The binder covers a mostly helical surface of a toxin from Nitrosomonas, running from an arginine-rich patch to a short strand near the N-terminus. It is a 63-residue minibinder that meets this surface chiefly with its second helix, helped by its first. Every structure and every effect on binding here is computed, not measured.

Target sequence: MRCKVSKEARGDIREIGHYTQRKWGKDQRRNYLNDLNKKFGLLAENPLLGRRCDSIREGYFRFEYVSHVIFYKQEKDFIVISRVIHQSRDVKALLGETGKA

Starting binder sequence: QNYSSAFFARKGKEIMERMVKRLEERGVSDDDVDRGLLEAFFNLQDGMSEEEALEAALKEVRQ

Modelled complex:
Amino acid sequence: MRCKVSKEARGDIREIGHYTQRKWGKDQRRNYLNDLNKKFGLLAENPLLGRRCDSIREGYFRFEYVSHVIFYKQEKDFIVISRVIHQSRDVKALLGETGKA
Amino acid sequence: QNYSSAFFARKGKEIMERMVKRLEERGVSDDDVDRGLLEAFFNLQDGMSEEEALEAALKEVRQ
């Protein structure tokens, strides 16, 4: 099973990459990308490793990764990485359809 | 956190290192190489070949 990365998640990952490089340098940015690739592959092979989080957004799963949370949806032949959000952020405000921040 | 240790993305690291070299060979500056690598990573995850992923990443970083 393959994975796809949504436009929103790509923006999230770019922001994380920029921040990581500024704070810890290029080696850490590359380590983060390698680790992220491994996690996406793992989730594509085992989509049920994440937890359902319909209360945040219907149909979403979440998987914790270091200081971030990976949100994804399962399609029939692939997963879609929907967001990658720092654990300190207000996830319901960023992803919620009905809640207030 | 403790899943099977046999599950490694070893080929992913080799592909990314090769992609960095190719970006450098195409004249991407040291400051832009890692941004280009990230775009290539996205393209590979979309199922592109390495060549397709490189070409698309180059278009992205040259803008």

Each mutant is built on, and compared with, the reference: the best design so far, initially the starting binder.

## Leucine at 42

Were the binder to take on Phe42Leu, the predicted result would be a large loss of binding. In the reference, this helix 2 ring lies against the target's Arg10, Ile13 and Arg14. The mutant cannot be placed reliably, so its contacts are unknown, but leucine plausibly offers the arginines too little flat surface.

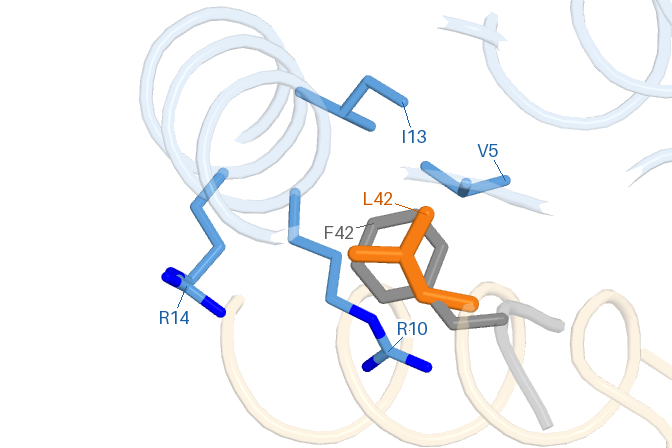
Phe42Leu beside target Val5, Arg10, Ile13 and Arg14, with the old side chain gray, the new one orange and the target's residues blue. The close-ups each come from a single predicted structure, whose polar contacts are dashed; the discussion ignores those that don't recur across predictions.

## Tyrosine at 42

If we introduce Phe42Tyr, we expect looser binding. The ring survives, yet the binder's position again becomes uncertain. Perhaps the site around target Ile13 has no room or partner for the added hydroxyl.

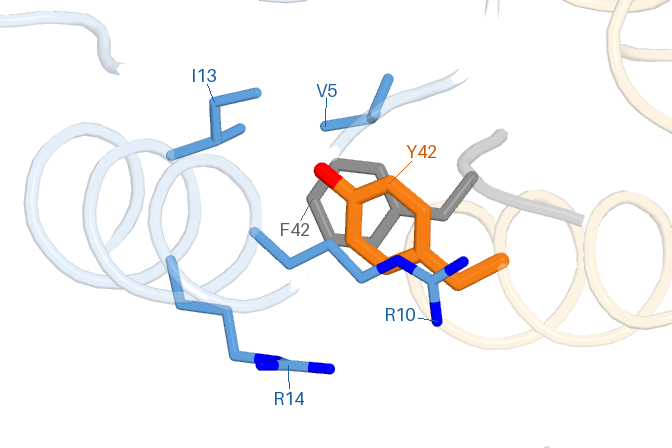
Phe42Tyr with target Val5, Arg10, Ile13 and Arg14.

## Arginine at 39

For the Glu39Arg mutant, predicted affinity declines sharply. The binder's Glu39, on helix 2, forms a salt bridge with target Arg14. No dependable arrangement emerges with arginine, probably because an attraction has become a repulsion.

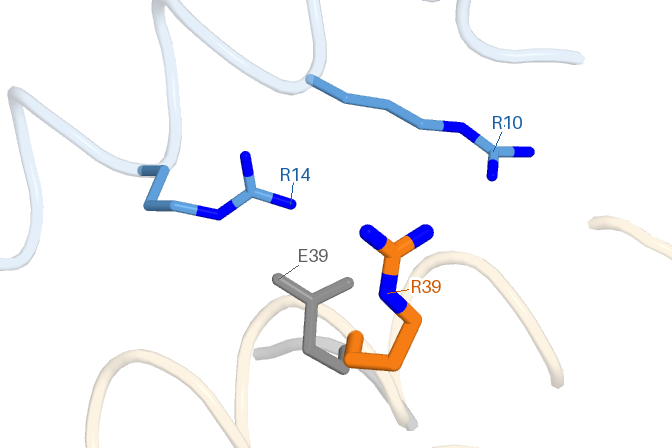
Glu39Arg near target Arg10 and Arg14.

## Proline at 38

Following Leu38Pro, modelled binding is reduced. Leucine rests on the target's Ile13 and Arg14, whereas proline meets Leu33 instead, and the binder's Phe42 loses touch with Arg14. Proline lacks the backbone NH that a helix needs, so it may distort helix 2.

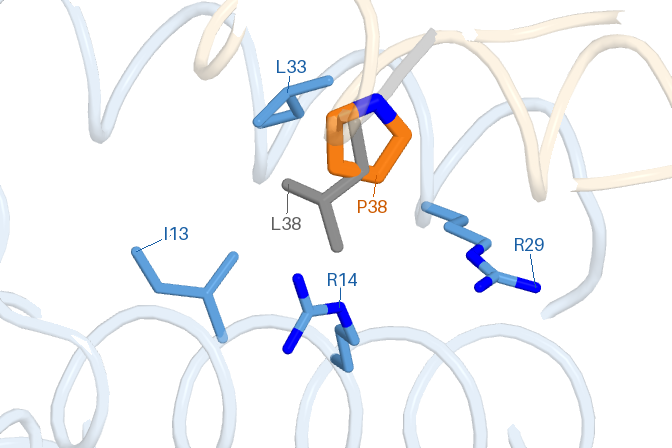
Leu38Pro among target Ile13, Arg14, Arg29 and Leu33.

## Glutamine at 46

On this prediction, Asp46Gln would make binding much weaker. The aspartate, further along helix 2, pairs with target Arg10, and the mutant has no trustworthy placement. Glutamine is both neutral and longer, but the missing charge seems the likelier cause.

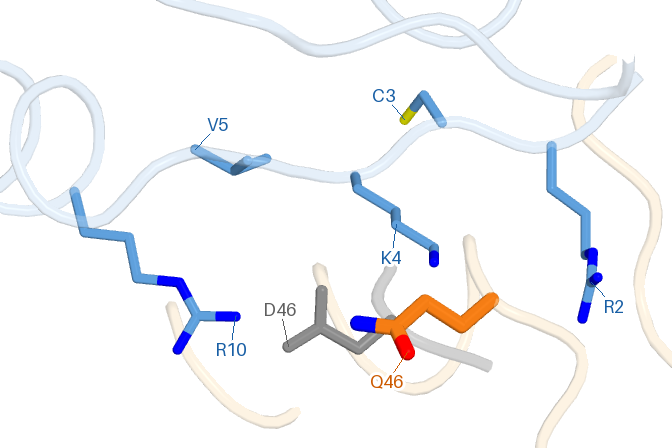
Asp46Gln alongside target Arg2, Cys3, Lys4, Val5 and Arg10.

## Aspartate at 45

With Gln45Asp, the expected result is a loss of binding. Gln45, on helix 2, only grazes the target's Cys3, Val5 and Asn37. Aspartate hydrogen-bonds to the Val5 backbone and forms a salt bridge with Arg10, while the binder shifts and its Phe7 gains a backbone hydrogen bond with target Asn37. These gains do not explain the loss, though the shift may compromise the fit elsewhere.

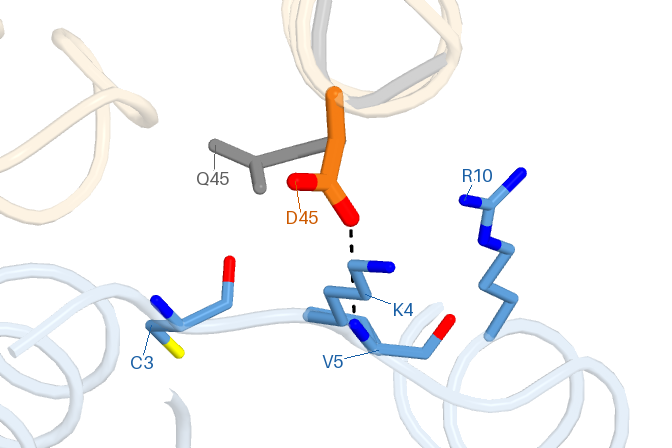
Gln45Asp with target Cys3, Lys4, Val5 and Arg10, the old binder superimposed on the new pose.

## Histidine at 45

If we introduce Gln45His, the model shows tighter binding. Where glutamine merely brushes the surface, histidine lies against target Val5, hydrogen-bonds to Asn37 and the Cys3 backbone, and makes a backbone hydrogen bond with Arg2. The binder's Ser5 also bonds to the Cys3 backbone, its Lys13 gains a backbone hydrogen bond with target Asn34, and its Leu38 reaches target Leu33. A compact ring that both packs and hydrogen-bonds seems well suited to this strand edge. This mutant becomes the reference.

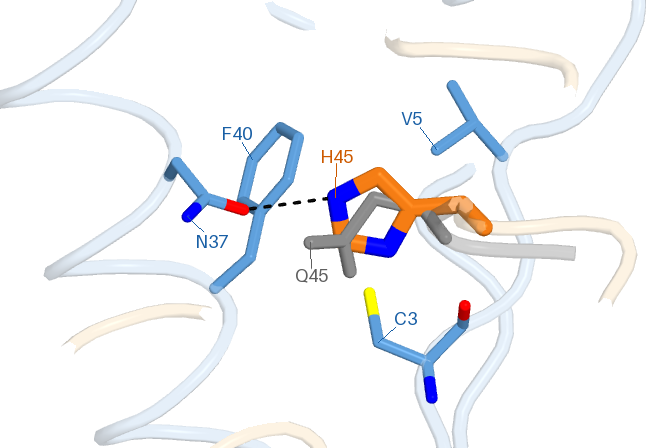
Gln45His with target Cys3, Val5, Asn37 and Phe40.

## Threonine at 38

For the Leu38Thr mutant, predicted affinity improves. Leucine's contacts with target Ile13, Arg14 and Leu33 give way to a hydrogen bond with Arg29. Elsewhere, the binder's Ala9 leaves target Lys38, and target Lys26 loses a backbone hydrogen bond with Asp30 and a salt bridge with Asp34. The contacts alone hardly account for a gain, but a small polar residue may sit more comfortably beside Arg29. The reference now carries Thr38 as well as His45.

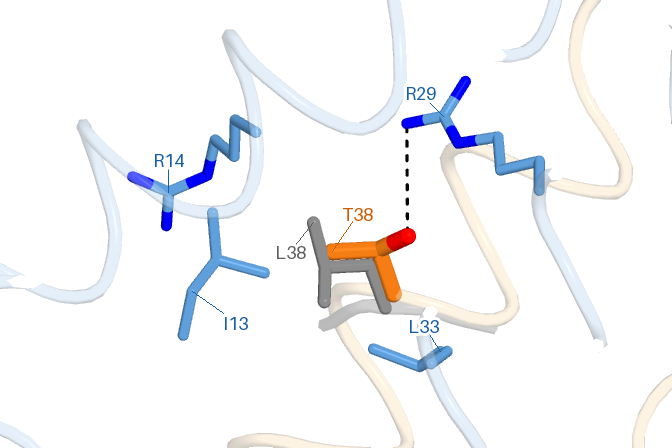
Leu38Thr among target Ile13, Arg14, Arg29 and Leu33.

## Leucine at 42 in the new background

Following Phe42Leu in this reference, computed binding is reduced. This time we can see the contacts: leucine keeps the ring's target partners, Arg10, Ile13 and Arg14, and adds Val5, while the binder's Phe41 reaches target Leu36. Touching the same residues is apparently not enough. An aromatic face can stack against arginine in a way that leucine cannot.

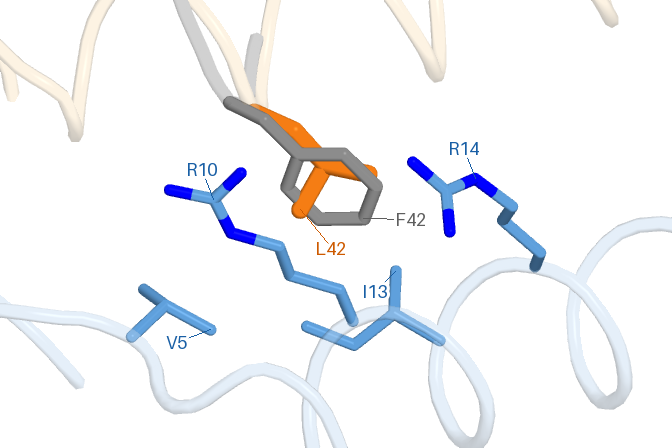
Phe42Leu next to target Val5, Arg10, Ile13 and Arg14.

## Tyrosine at 41

On this prediction, Phe41Tyr would leave binding about the same. The helix 2 phenylalanine nestles against target Leu33, Asn37 and Phe40; tyrosine gives up Phe40 but hydrogen-bonds to Asn37. The binder's Met16, Asp31 and Leu37 gain contacts with target Asn37, Gln21 and Arg30 respectively, while Thr38 and His45 lose their hydrogen bonds to Arg29 and Asn37. The exchanges appear to cancel, and the reference keeps Phe41.

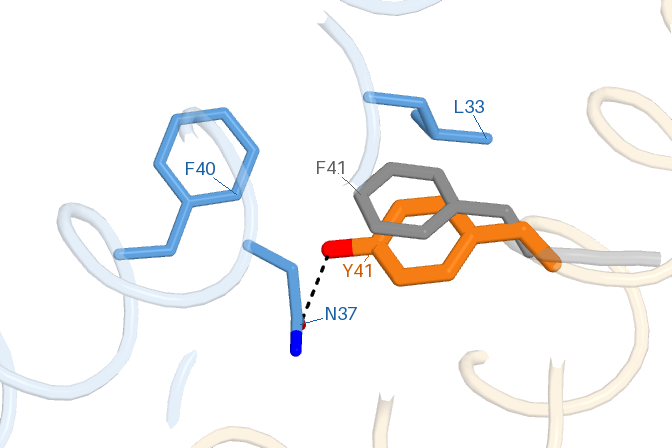
Phe41Tyr with target Leu33, Asn37 and Phe40.

## Lysine at 39

Were the binder to take on Glu39Lys, we would expect a large loss of binding. The salt bridge with target Arg14 is replaced by a positive charge close to that same arginine. This supports the repulsion inferred for Glu39Arg.

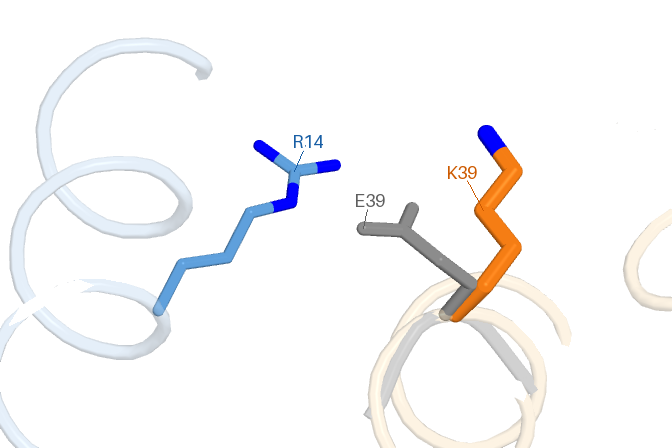
Glu39Lys facing target Arg14.

## Glutamate at 30

If we introduce Asp30Glu, predicted binding stays roughly steady. Either acid at this helix 2 position forms a salt bridge with target Lys26, whose flexible side chain can presumably accommodate the extra methylene. Asp30 stays.

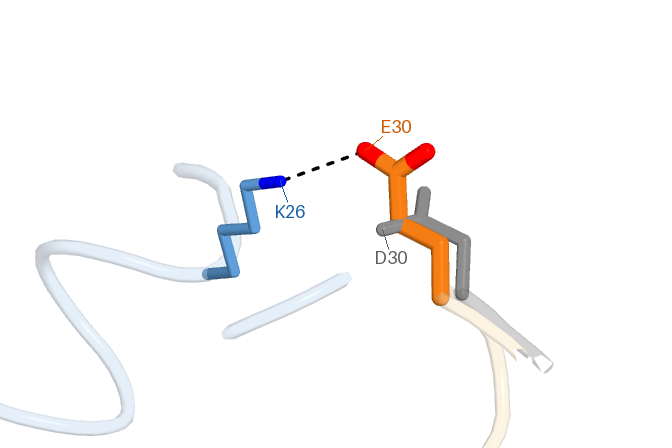
Asp30Glu beside target Lys26.

## Tryptophan at 8

For the Phe8Trp mutant, modelled affinity changes little. Phe8, on helix 1, just skims target Asn37, and the larger indole leans on both Asn37 and Lys38. The binder's Asp30 regains its backbone hydrogen bond with target Lys26, but Ser5 loses its bond to target Cys3 and Ala6 leaves target Glu45. The bulk seems only to redistribute contacts, and it is not retained.

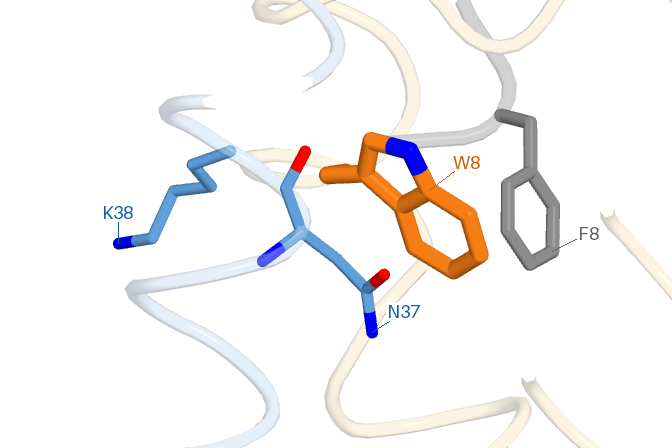
Phe8Trp with target Asn37 and Lys38, the old binder superimposed on the new pose.

## Alanine at 42

Following Phe42Ala, predicted binding is greatly reduced. Alanine touches target Val5 and Arg10 but loses Ile13 and Arg14, and the binder moves. Its Ser5 trades target Cys3 for Leu42, Met16 replaces Asp34 in leaning on target Arg30, Arg35 meets target Arg14, and Ala6 leaves target Glu45. The rearrangement suggests that the ring helps hold the whole binder in register.

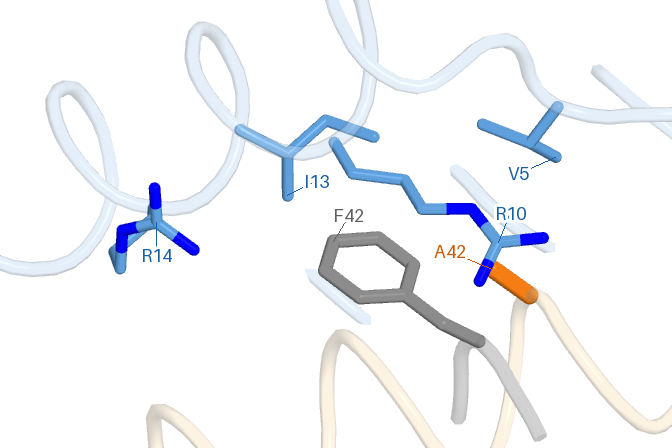
Phe42Ala with target Val5, Arg10, Ile13 and Arg14.

## Valine at 6

On this prediction, Ala6Val would make binding essentially no different. The helix 1 alanine touches target Glu45, whereas valine finds no lasting partner. That peripheral contact probably contributes little, and the reference is unchanged.

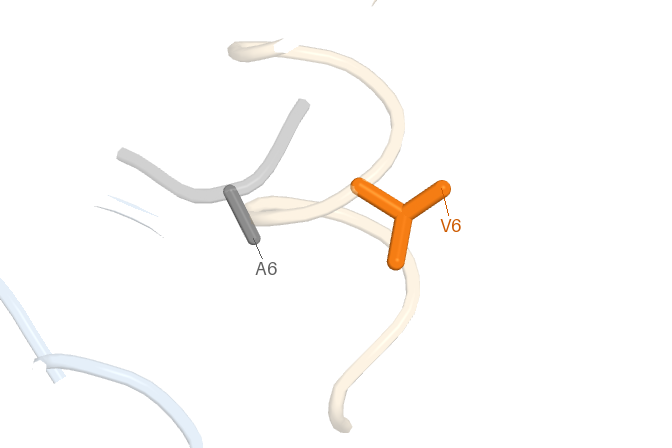
Ala6Val, with the old binder superimposed on the new pose and no target residue near enough to draw.

## Glutamine at 42

With Phe42Gln, the expected result is a large loss of binding. A flexible polar amide replaces the ring that covers target Arg10, Ile13 and Arg14, and the model cannot settle on a placement. As with leucine and alanine, the absence of a broad aromatic face is a likely cause.

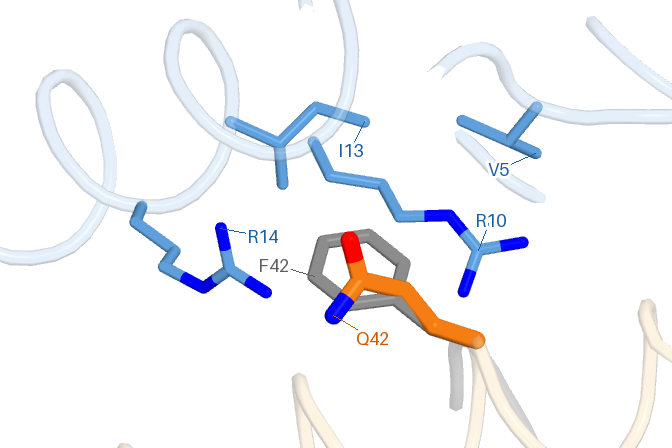
Phe42Gln with target Val5, Arg10, Ile13 and Arg14, the mutant superimposed on the earlier design's pose.

## Leucine at 41

If we introduce Phe41Leu, we see looser binding in the model. Leucine keeps target Leu33 but falls short of Asn37 and Phe40, and the binder's Thr38 loses its hydrogen bond to Arg29. Tyrosine also gives up Phe40 and that bond without a net penalty, so the difference may lie in having a ring that reaches Asn37.

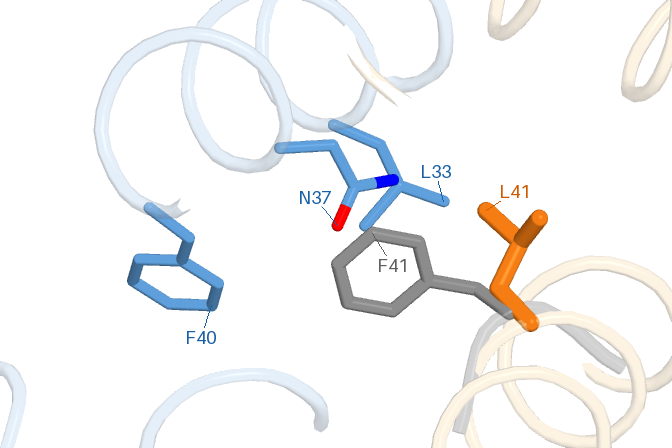
Phe41Leu with target Leu33, Asn37 and Phe40.

## Asparagine at 34

For the Asp34Asn mutant, predicted affinity more or less holds. Asp34, on helix 2, lies against target Lys26, Arg29 and Arg30, forming a salt bridge with Arg30. Asparagine stays against Arg29 and hydrogen-bonds to Gln21, Arg30 and the Lys26 backbone, although the binder's Thr38 lets go of Arg29. Hydrogen bonds can apparently stand in for charge here. The reference keeps Asp34.

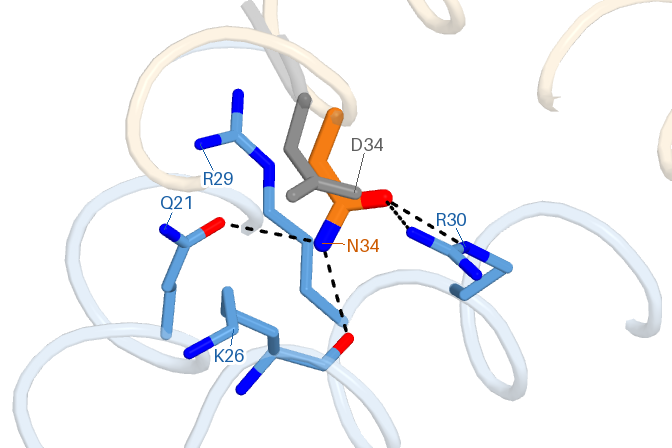
Asp34Asn among target Gln21, Lys26, Arg29 and Arg30.

## What the target wants

The best design is Leu38Thr + Gln45His. It is predicted to bind far better than the starting binder, and its interface is modelled with confidence.

Final sequence: QNYSSAFFARKGKEIMERMVKRLEERGVSDDDVDRGLTEAFFNLHDGMSEEEALEAALKEVRQ

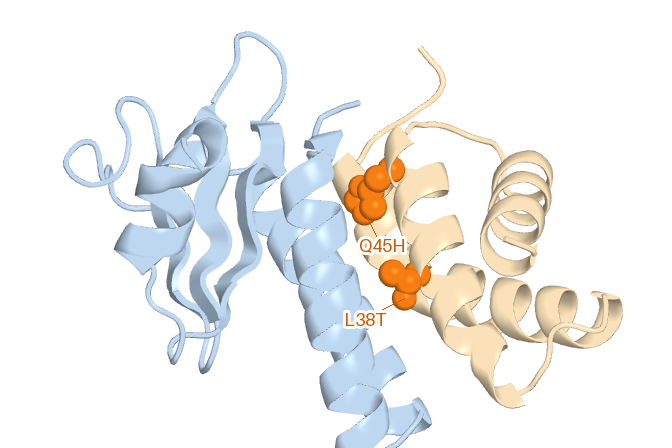
The whole final complex, with the target pale blue, the binder pale orange and the side chains that differ from the start as orange spheres.

The predictions favor a second helix that presents aromatic rings flanked by acids. Binder position 42 is the most demanding: phenylalanine against target Arg10, Ile13 and Arg14 outperforms every replacement tried, even tyrosine. Position 41 prefers a ring over target Leu33 and Asn37, but accepts phenylalanine or tyrosine. Glu39 and Asp46 answer the target's Arg14 and Arg10, and are best kept acidic.

At binder position 45, the predictions favor histidine, which in the final model lies against target Val5 and Phe40 and hydrogen-bonds to Asn37. At 38 they favor small, polar threonine, although its hydrogen bond to target Arg29 comes and goes without tracking the outcome. There is more latitude elsewhere: either acid serves at 30, asparagine can replace aspartate at 34, and the larger residues tried at 6 and 8 on helix 1 make little difference.

The modelled results argue against a positive charge at 39, glutamine at 46, proline at 38 and loss of either ring at 41 or 42. They also argue against aspartate at 45, where a new salt bridge comes with a shifted binder and weaker predicted binding.